The target is a bacterial protein containing a heavy-metal-associated domain. Its site is helical, with one stretch running from Thr4 to Asp16 and another from Leu90 to Leu105, and it mixes nonpolar side chains with charged and polar ones.

Target sequence: MNDTALKNKVIQTLLDIIPHLEIAHHIPGRIRLRISFSGIESLQGVDLGNHVNQIPGILSVRVNALALSAVVEYDPERLDPGLWEALAGLKDRPEQTKEVVDRLLALWG

The binder is a nanobody, numbered sequentially along its chain, which starts as: QVQLQESGGGLVQAGGSLRLSCAVSGITFSDYIMYWYRQAPGKQRELVAIILTSGSTNYADSAKGRFTISRDNTKNTVYLQMDNLKPEDTAVYYCNAWQLGDDYWGQGTQVTVSS

The two are predicted to dock like this:
């Protein structure tokens, strides 16, 4: 997969799964996500850890499918903690989608 | 050459309905996220609706419950069904096709809602 195609895949996967995720706990460098019951079907066949690990600054992703949760550890010097809050908020502020995606793409830059 | 052609706009009475279409050529339509935006006179362009390549949708608050975005990848067309129209919905409506590296806009179609 070329670099542009990979970035597009990551972006579209994130946008598709975000409505099914909630931030359960977030401190700089570590975020715990909860997956809604409605989201389980939408996530079938999606390798969440694989797509999220492609984002610069991500250190680890641990998914617990039985507990409907994931923990992401990241470098807050590289990946601004506010970007995670902005991504999680897109289900409620869809007008910010292009701006937030631009911030995400700047990580590869 | 990439073309996005909106249609279906016009004059409608308050409470009425319109269906906007945007026919797209020159790209692999199924790879693009599709958006509807609108711009009323003297106001900033604002998002109306988004439809992802997966078919998942989202709406600005002003459109929720009244407008429905849909896409038909076999016809390379995105639609906006607008129901229960209000004078505040009067604007030029634009379709937009987006993926990384590509941000294409249509020329817009006028929707005017009379009281």
């Amino acid at each position: 997969m070329n670099d542009t195609a990979l970035k597009n895949k990551v972006i579209q996967t994130l946008l598709d799964i975000i409505p099914h995720l909630e931030i359960a706990h977030h401190i700089p460098g570590r975020i715990r996500l909860r997956i809604s019951f409605s989201g389980i079907e939408s996530l079938q066949g999606v390798d969440l850890g694989n797509h999220v690990n492609q984002i610069p600054g991500i250190l680890s992703v641990r998914v617990n499918a039985l507990a409907l949760s994931a923990v992401v550890e990241y470098d807050p010097e590289r990946l601004d903690p506010g970007l995670w809050e902005a991504l999680a908020g897109l289900k409620d502020r869809p007008e910010q989608t292009k701006e937030v995606v631009d911030r995400l793409l700047a990580l590869w830059g | 050459q990439v073309q996005l052609q909106e249609s279906g706009g016009g004059l409608v009475q308050a409470g009425g309905s319109l269906r906007l279409s945007c026919a797209v050529s020159g790209i692999t339509f199924s790879d693009y996220i599709m958006y509807w935006y609108r711009q009323a006179p003297g106001k900033q362009r604002e998002l109306v609706a988004i439809i992802l390549t997966s078919g998942s949708t989202n709406y600005a608050d002003s459109a929720k419950g009244r407008f429905t975005i849909s896409r038909d990848n076999t016809k390379n067309t995105v639609y906006l069904q607008m129901d229960n129209l209000k004078p505040e919905d009067t604007a030029v409506y634009y379709c937009n096709a987006w993926q990384l590296g590509d941000d294409y806009w249509g020329q817009g179609t006028q929707v005017t809602v009379s009281s």

All structures and outcomes here are model predictions, and experiments might show otherwise. Each candidate is made from the best design so far, called the reference, and compared with it. Replacements are always in the binder.

The first candidate combines Tyr35→Lys in CDR1 with Asn96→Thr in CDR3. Both original residues meet the target's Lys98, the tyrosine by packing and the asparagine by a hydrogen bond. The candidate is predicted to be a far weaker binder and is set aside. It has no reliable placement on the target. Repulsion between the lysines is a plausible cause, as is loss of the hydrogen bond.

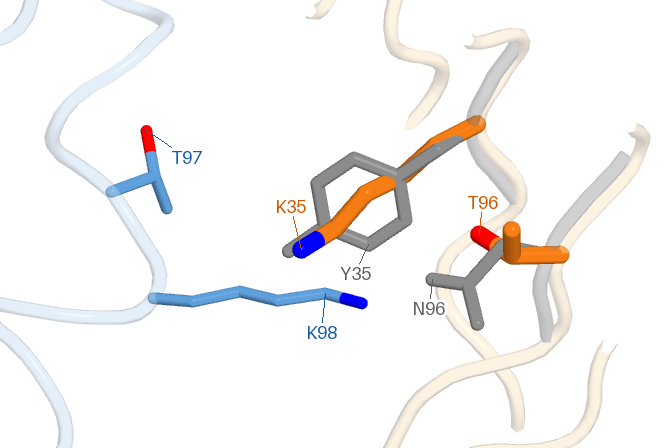
Tyr35→Lys and Asn96→Thr are laid onto the reference pose near target Thr97 and Lys98, with old side chains gray, new ones orange and target residues blue. Each close-up shows one of several predicted models, with close polar atoms joined by dashes; the discussion ignores those that don't recur across predictions.

Tyr35→Ile changes the same neighbor of target Lys98, while Gln99→Tyr changes a CDR3 residue that grazes target Asn8. Computationally, this candidate binds more favorably, and it becomes the reference. Ile35 only brushes Lys98, but Tyr99 and the binder's Leu100 now lie against Asn8. Better coverage of Asn8 may outweigh several lost contacts, including its hydrogen bond to the Leu100 backbone.

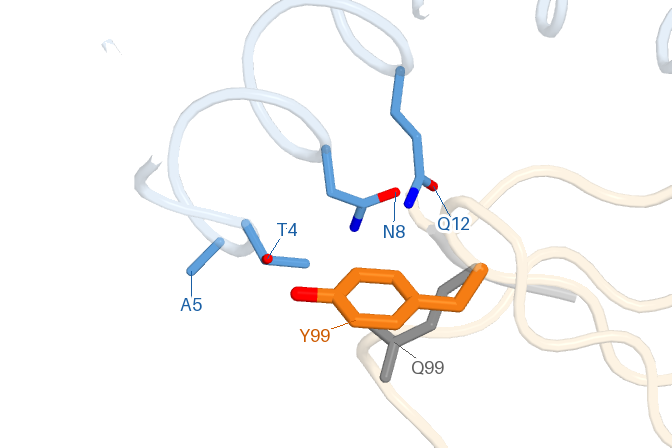
Gln99→Tyr is shown with target Thr4, Ala5, Asn8 and Gln12.

Trp98→Val and Leu100→Val shrink two CDR3 side chains. The tryptophan covers target Lys98 and Val101, and the leucine meets target Asn8, Ile11 and Leu105. The candidate is predicted to bind worse and is dropped. Val100 keeps the leucine's partners, but Val98 no longer reaches Val101, and Lys98 loses its hydrogen bond and salt bridge with the binder's Asn96 and Asp103. A large ring at position 98 may support this polar network.

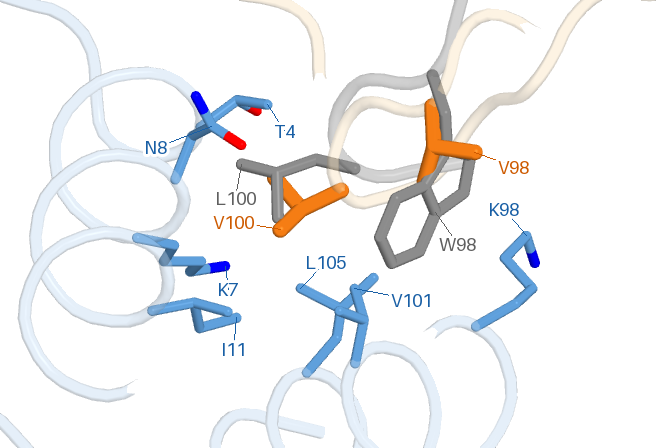
Trp98→Val and Leu100→Val are shown with target residues including Asn8, Ile11, Lys98, Val101 and Leu105.

Next come Ile33→Met, Trp98→Tyr and Tyr99→Met. The CDR1 isoleucine skims target Leu15, the tryptophan rests on target Lys98 and Val101, and the tyrosine on target Asn8. Predicted affinity is higher, and all three are carried forward. Tyr98 preserves the ring's packing and adds a hydrogen bond to target Asp102. Met99 stays against Asn8, while Met33 lightly reaches target Gln12, Leu15, Thr97 and Val101. The new hydrogen bond is an attractive explanation, though its share cannot be separated.

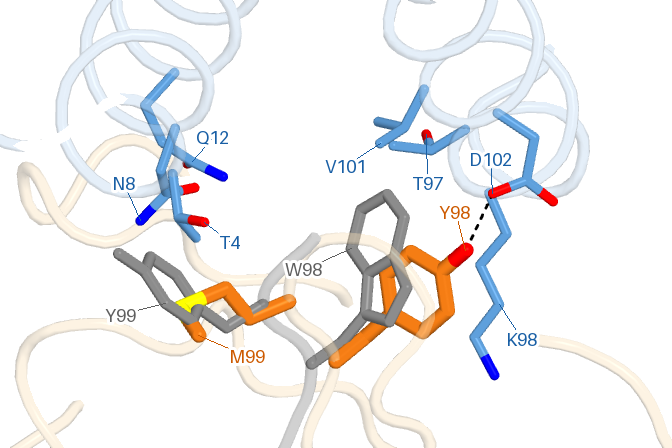
Trp98→Tyr and Tyr99→Met are shown with target residues including Asn8, Lys98, Val101 and Asp102.

Ile35→Arg and Leu100→Ile alter residues lying, respectively, against target Lys98 and against target Lys7, Asn8 and Leu105. The model reports severely impaired binding, so the reference stands. No dependable pose emerges. As with lysine earlier, a positive charge at position 35 may be unwelcome beside Lys98, although isoleucine's branching near the backbone could also spoil the fit at position 100.

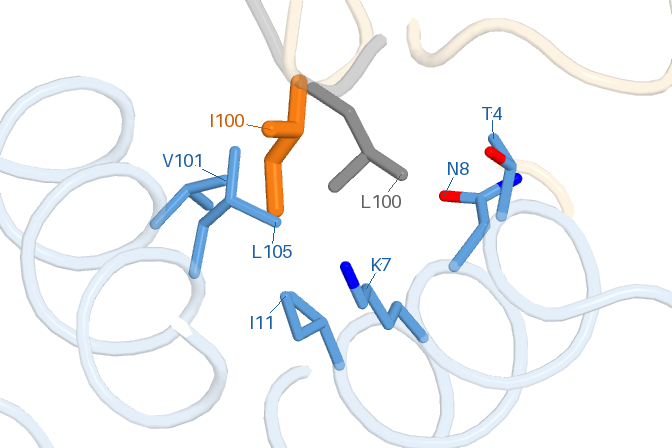
Leu100→Ile is laid onto the reference pose near target residues including Lys7, Asn8 and Leu105.

Tyr59→Ile changes a CDR2 residue in faint contact with target Pro94, and Asp102→Arg a CDR3 residue with no steady partner. Following these replacements, the complex is predicted to be more stable, and the candidate becomes the reference. Ile59 makes no lasting contact and Arg102 merely grazes target Thr4, so neither obviously explains the gain. The effect may be indirect, since the binder's Ile50 regains target Pro94 and its Thr53 adds a backbone hydrogen bond to target Gln12.

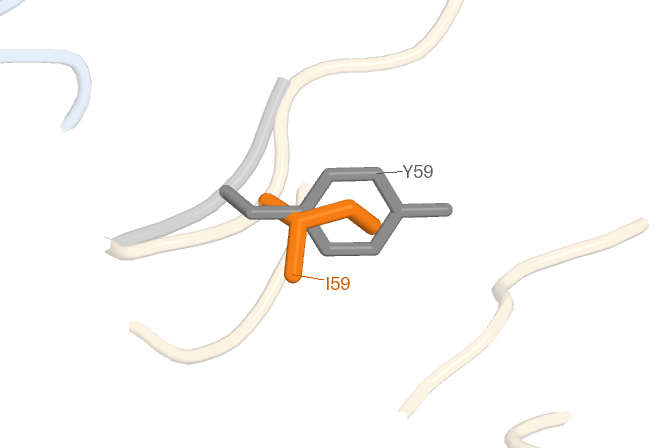
Tyr59→Ile is shown, with no target residue close enough to be drawn.

Another candidate carries Leu52→Ser, Ser54→Leu and Leu100→Lys. In CDR2, Leu52 lies across target Leu15 and Asp16, and Ser54 hydrogen-bonds to Asp16. Leu100 contacts target Thr4, Lys7, Asn8 and Leu105. The candidate is a far weaker binder in the model and is discarded. It adopts a different pose, with Leu54 taking over much of Leu100's patch, while Ser52 and Lys100 hardly meet the target. Removing anchors from both loops probably undoes the original arrangement.

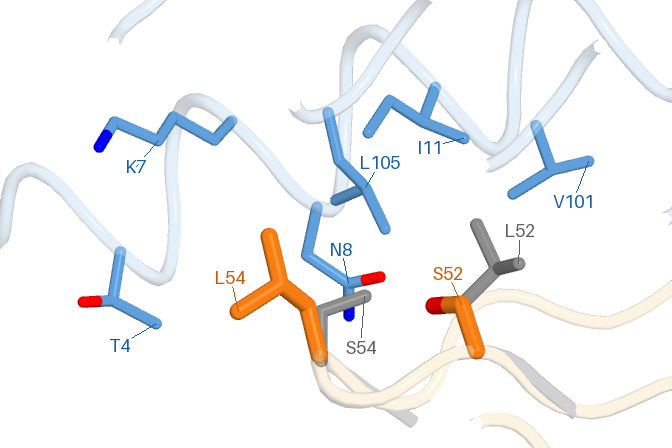
Leu52→Ser and Ser54→Leu are shown, with the old binder laid onto the new pose, near target residues including Lys7, Asn8, Val101 and Leu105.

Met33→Tyr and Met99→Gln replace methionines that now rest on target Thr97 and Asn8, respectively. Computed binding is much less favorable, and both methionines stay. The model cannot place this binder with confidence. Glutamine at position 99 was compatible with the starting pose, so suspicion falls more on Tyr33, whose rigid ring may not fit where isoleucine and methionine do.

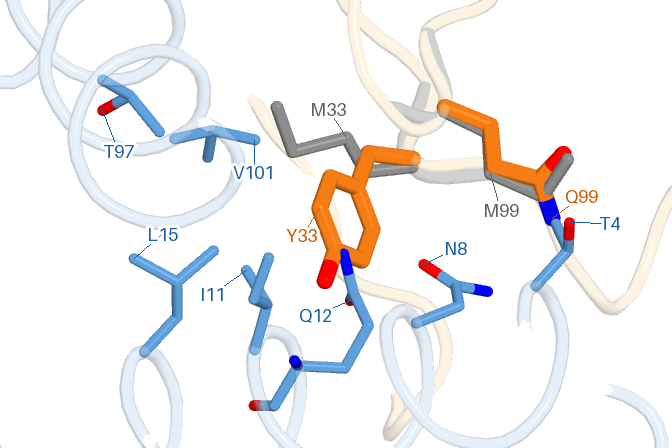
Met33→Tyr and Met99→Gln are laid onto the reference pose near target residues including Asn8, Leu15 and Thr97.

Ser56→Gly removes a CDR2 hydroxyl that hydrogen-bonds to target Asp16, and Arg102→Ile removes the side chain grazing target Thr4. The candidate is expected to bind about as well, leaving the reference unchanged. Gly56 retains only a trace of contact with Asp16, and Ile102 has no steady partner. Both original contacts seem dispensable, the first perhaps because the binder's Ser54 also engages Asp16.

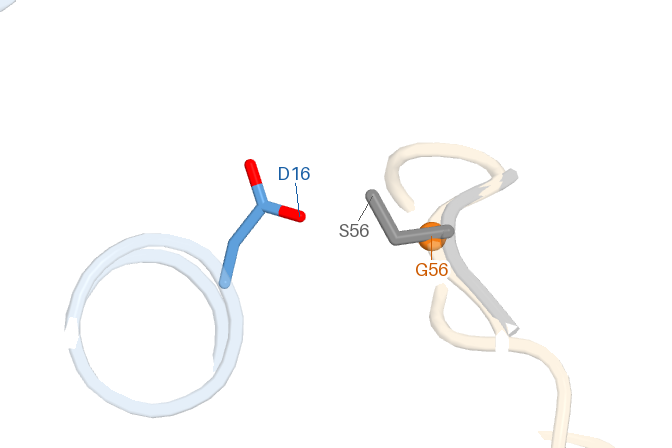
Ser56→Gly is shown with target Asp16.

Asn58→Asp, Tyr98→Thr and Arg102→Ser come together. The CDR2 asparagine hydrogen-bonds to the backbone of target Leu90 and lies against target Pro94. The tyrosine engages target Lys98, Val101 and Asp102, and the arginine skims Thr4. Predicted affinity is far lower, and the candidate is dropped. Its pose is uncertain. Aspartate lacks the amide that can donate to a backbone carbonyl, and threonine lacks the ring's reach, so either could be responsible.

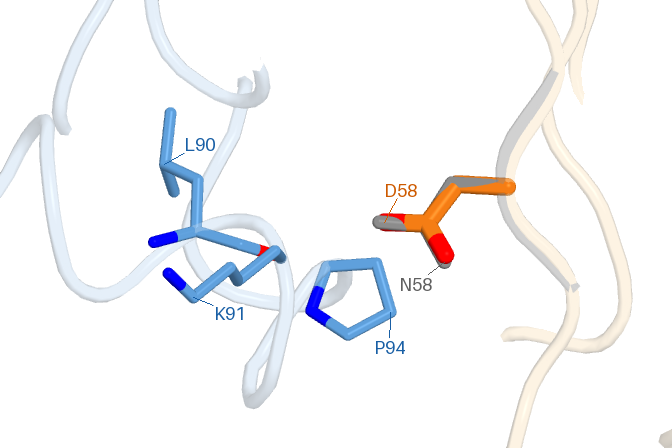
Asn58→Asp is laid onto the reference pose near target Leu90, Lys91 and Pro94.

Leu52→Asn and Asn96→Trp change the residue covering target Leu15 and Asp16 and the one hydrogen-bonded to target Lys98. The model indicates greatly impaired binding, and neither is kept. No trustworthy complex is obtained. A polar amide is probably a poor cover for Leu15, while tryptophan may crowd Lys98 and cannot accept its hydrogen bond as asparagine does.

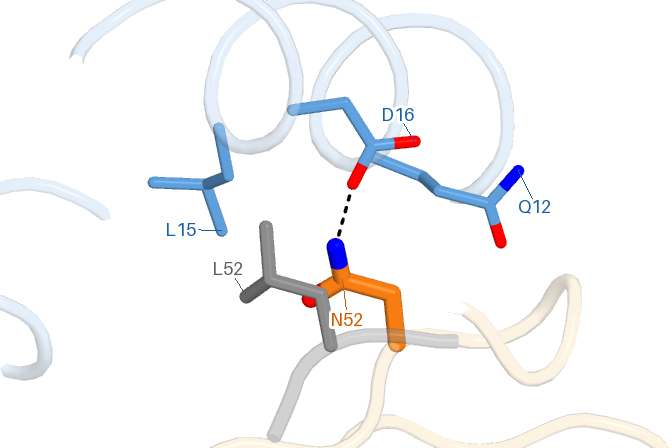
Leu52→Asn is shown with target Gln12, Leu15 and Asp16.

Leu52→Met and Asn96→Leu revisit those same contacts with target Leu15, Asp16 and Lys98. The resulting complex is predicted to be much less stable, so the reference holds. Met52 keeps Leu15 but loses Asp16. Leu96 rests against Lys98 without a hydrogen bond, and the binder's framework Tyr37 loses both its packing and its hydrogen bond to that lysine. Stripping polar partners from a charged group is likely to be costly.

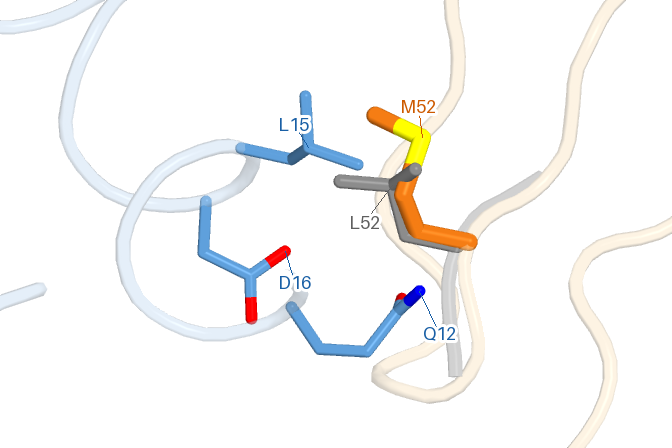
Leu52→Met is shown with target Gln12, Leu15 and Asp16.

Asp31→Trp, Thr53→Leu and Gly101→Tyr touch all three loops. The backbone of Asp31 hydrogen-bonds to target Asn8, Thr53 engages target Gln12 through backbone and side chain, and Gly101 just reaches target Asp102. This candidate is predicted to be the weaker binder and is set aside. Trp31 adds contacts with target Thr4 and Gln12, and Tyr101 with target Asp102 and Leu105. However, Leu53 cannot form the side-chain hydrogen bond to Gln12, and the binder's Tyr37 loses its bond to Lys98. The added surface apparently fails to compensate.

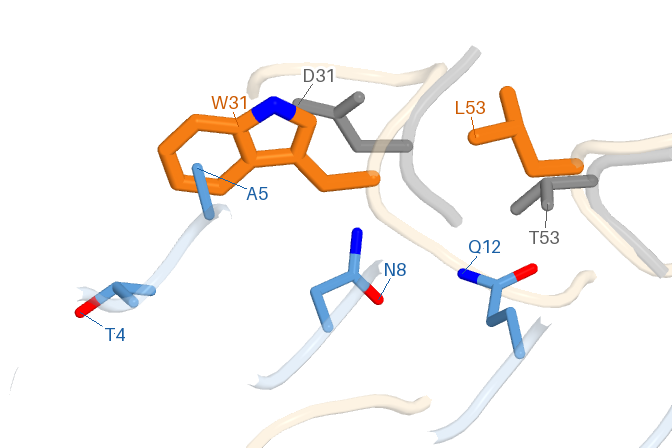
Asp31→Trp and Thr53→Leu are shown with target Thr4, Ala5, Asn8 and Gln12.

Leu52→Arg alters the contact with target Leu15 and Asp16, and Arg102→Gly the faint one with target Thr4. Computationally, binding is far less favorable, and the pair is rejected. Arg52 lies against Leu15 but forms no salt bridge with Asp16, and Gly102 has no steady contact. The binder's Tyr37, Ile50 and Thr53 each lose an interaction. Leucine's compact shape may matter more here than a complementary charge.

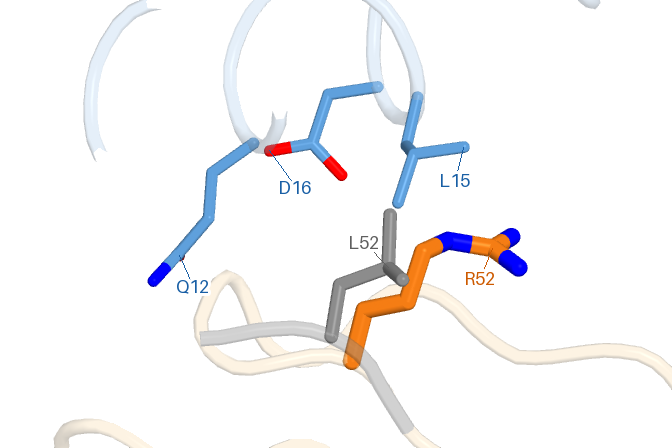
Leu52→Arg is shown with target Gln12, Leu15 and Asp16.

Leu52→Phe, Tyr98→Val and Leu100→Val change the residues centered on target Leu15, Lys98 and Leu105, respectively. The candidate is predicted to bind much worse and is not retained. The model finds no convincing pose. Valines at positions 98 and 100 already accompanied a loss, and phenylalanine may add to it by being too bulky at position 52.

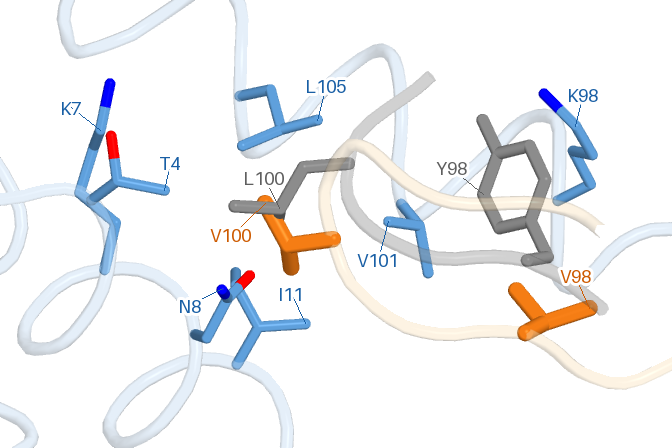
Tyr98→Val and Leu100→Val are shown with target residues including Asn8, Lys98, Val101 and Leu105.

Leu52→Ser is paired with Tyr98→Glu, replacing the leucine over target Leu15 and Asp16 and the ring that meets target Lys98, Val101 and Asp102. Modelled affinity is far lower, and the reference stands. The binder has no well-defined placement. Serine probably leaves Leu15 uncovered, and glutamate, although it could attract Lys98, gives up the ring and brings negative charge toward target Asp102.

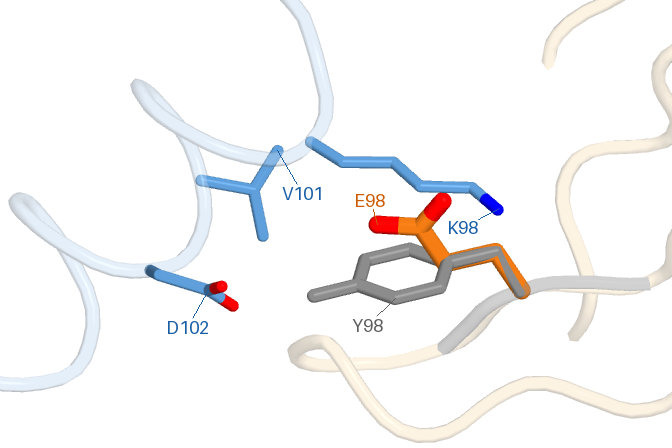
Tyr98→Glu is laid onto the reference pose near target Lys98, Val101 and Asp102.

The best design overall carries Ile33→Met, Tyr35→Ile, Tyr59→Ile, Trp98→Tyr, Gln99→Met and Asp102→Arg. It is predicted to bind far better than the starting nanobody, with a confidently modelled interface.

Final sequence: QVQLQESGGGLVQAGGSLRLSCAVSGITFSDYMMIWYRQAPGKQRELVAIILTSGSTNIADSAKGRFTISRDNTKNTVYLQMDNLKPEDTAVYYCNAYMLGRDYWGQGTQVTVSS

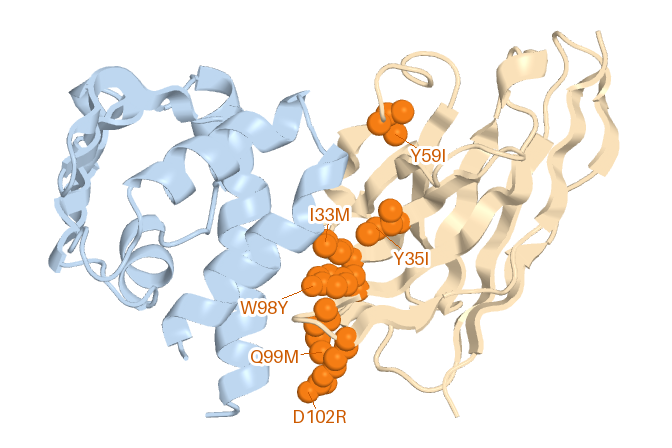
The whole final complex is shown with the target pale blue, the binder pale orange and the side chains that differ from the start as orange spheres.

Because replacements were tested in groups, the preferences at single positions remain inferences. The predictions favor a binder that surrounds target Lys98 with polar partners, here Tyr37, Asn96 and Asp103. They favor an aromatic ring at binder position 98, where tyrosine covers target Lys98 and Val101 and also hydrogen-bonds to target Asp102.

Along the other stretch of the site, they favor binder Leu52 over target Leu15 and Asp16, Thr53 and Ser54 as hydrogen-bond partners for target Gln12 and Asp16, and Met99 and Leu100 around target Asn8. The binder's Met33, Leu47, Ile50 and Asn58 complete the interface near target Pro94 and Thr97, while its Ser56 and Arg102 appear more replaceable.

The predictions argue against positive charge at binder position 35, small or acidic side chains at 98, and giving up Asn96 or either of the leucines at 52 and 100. Extra bulk is a doubtful bargain when it costs an existing hydrogen bond.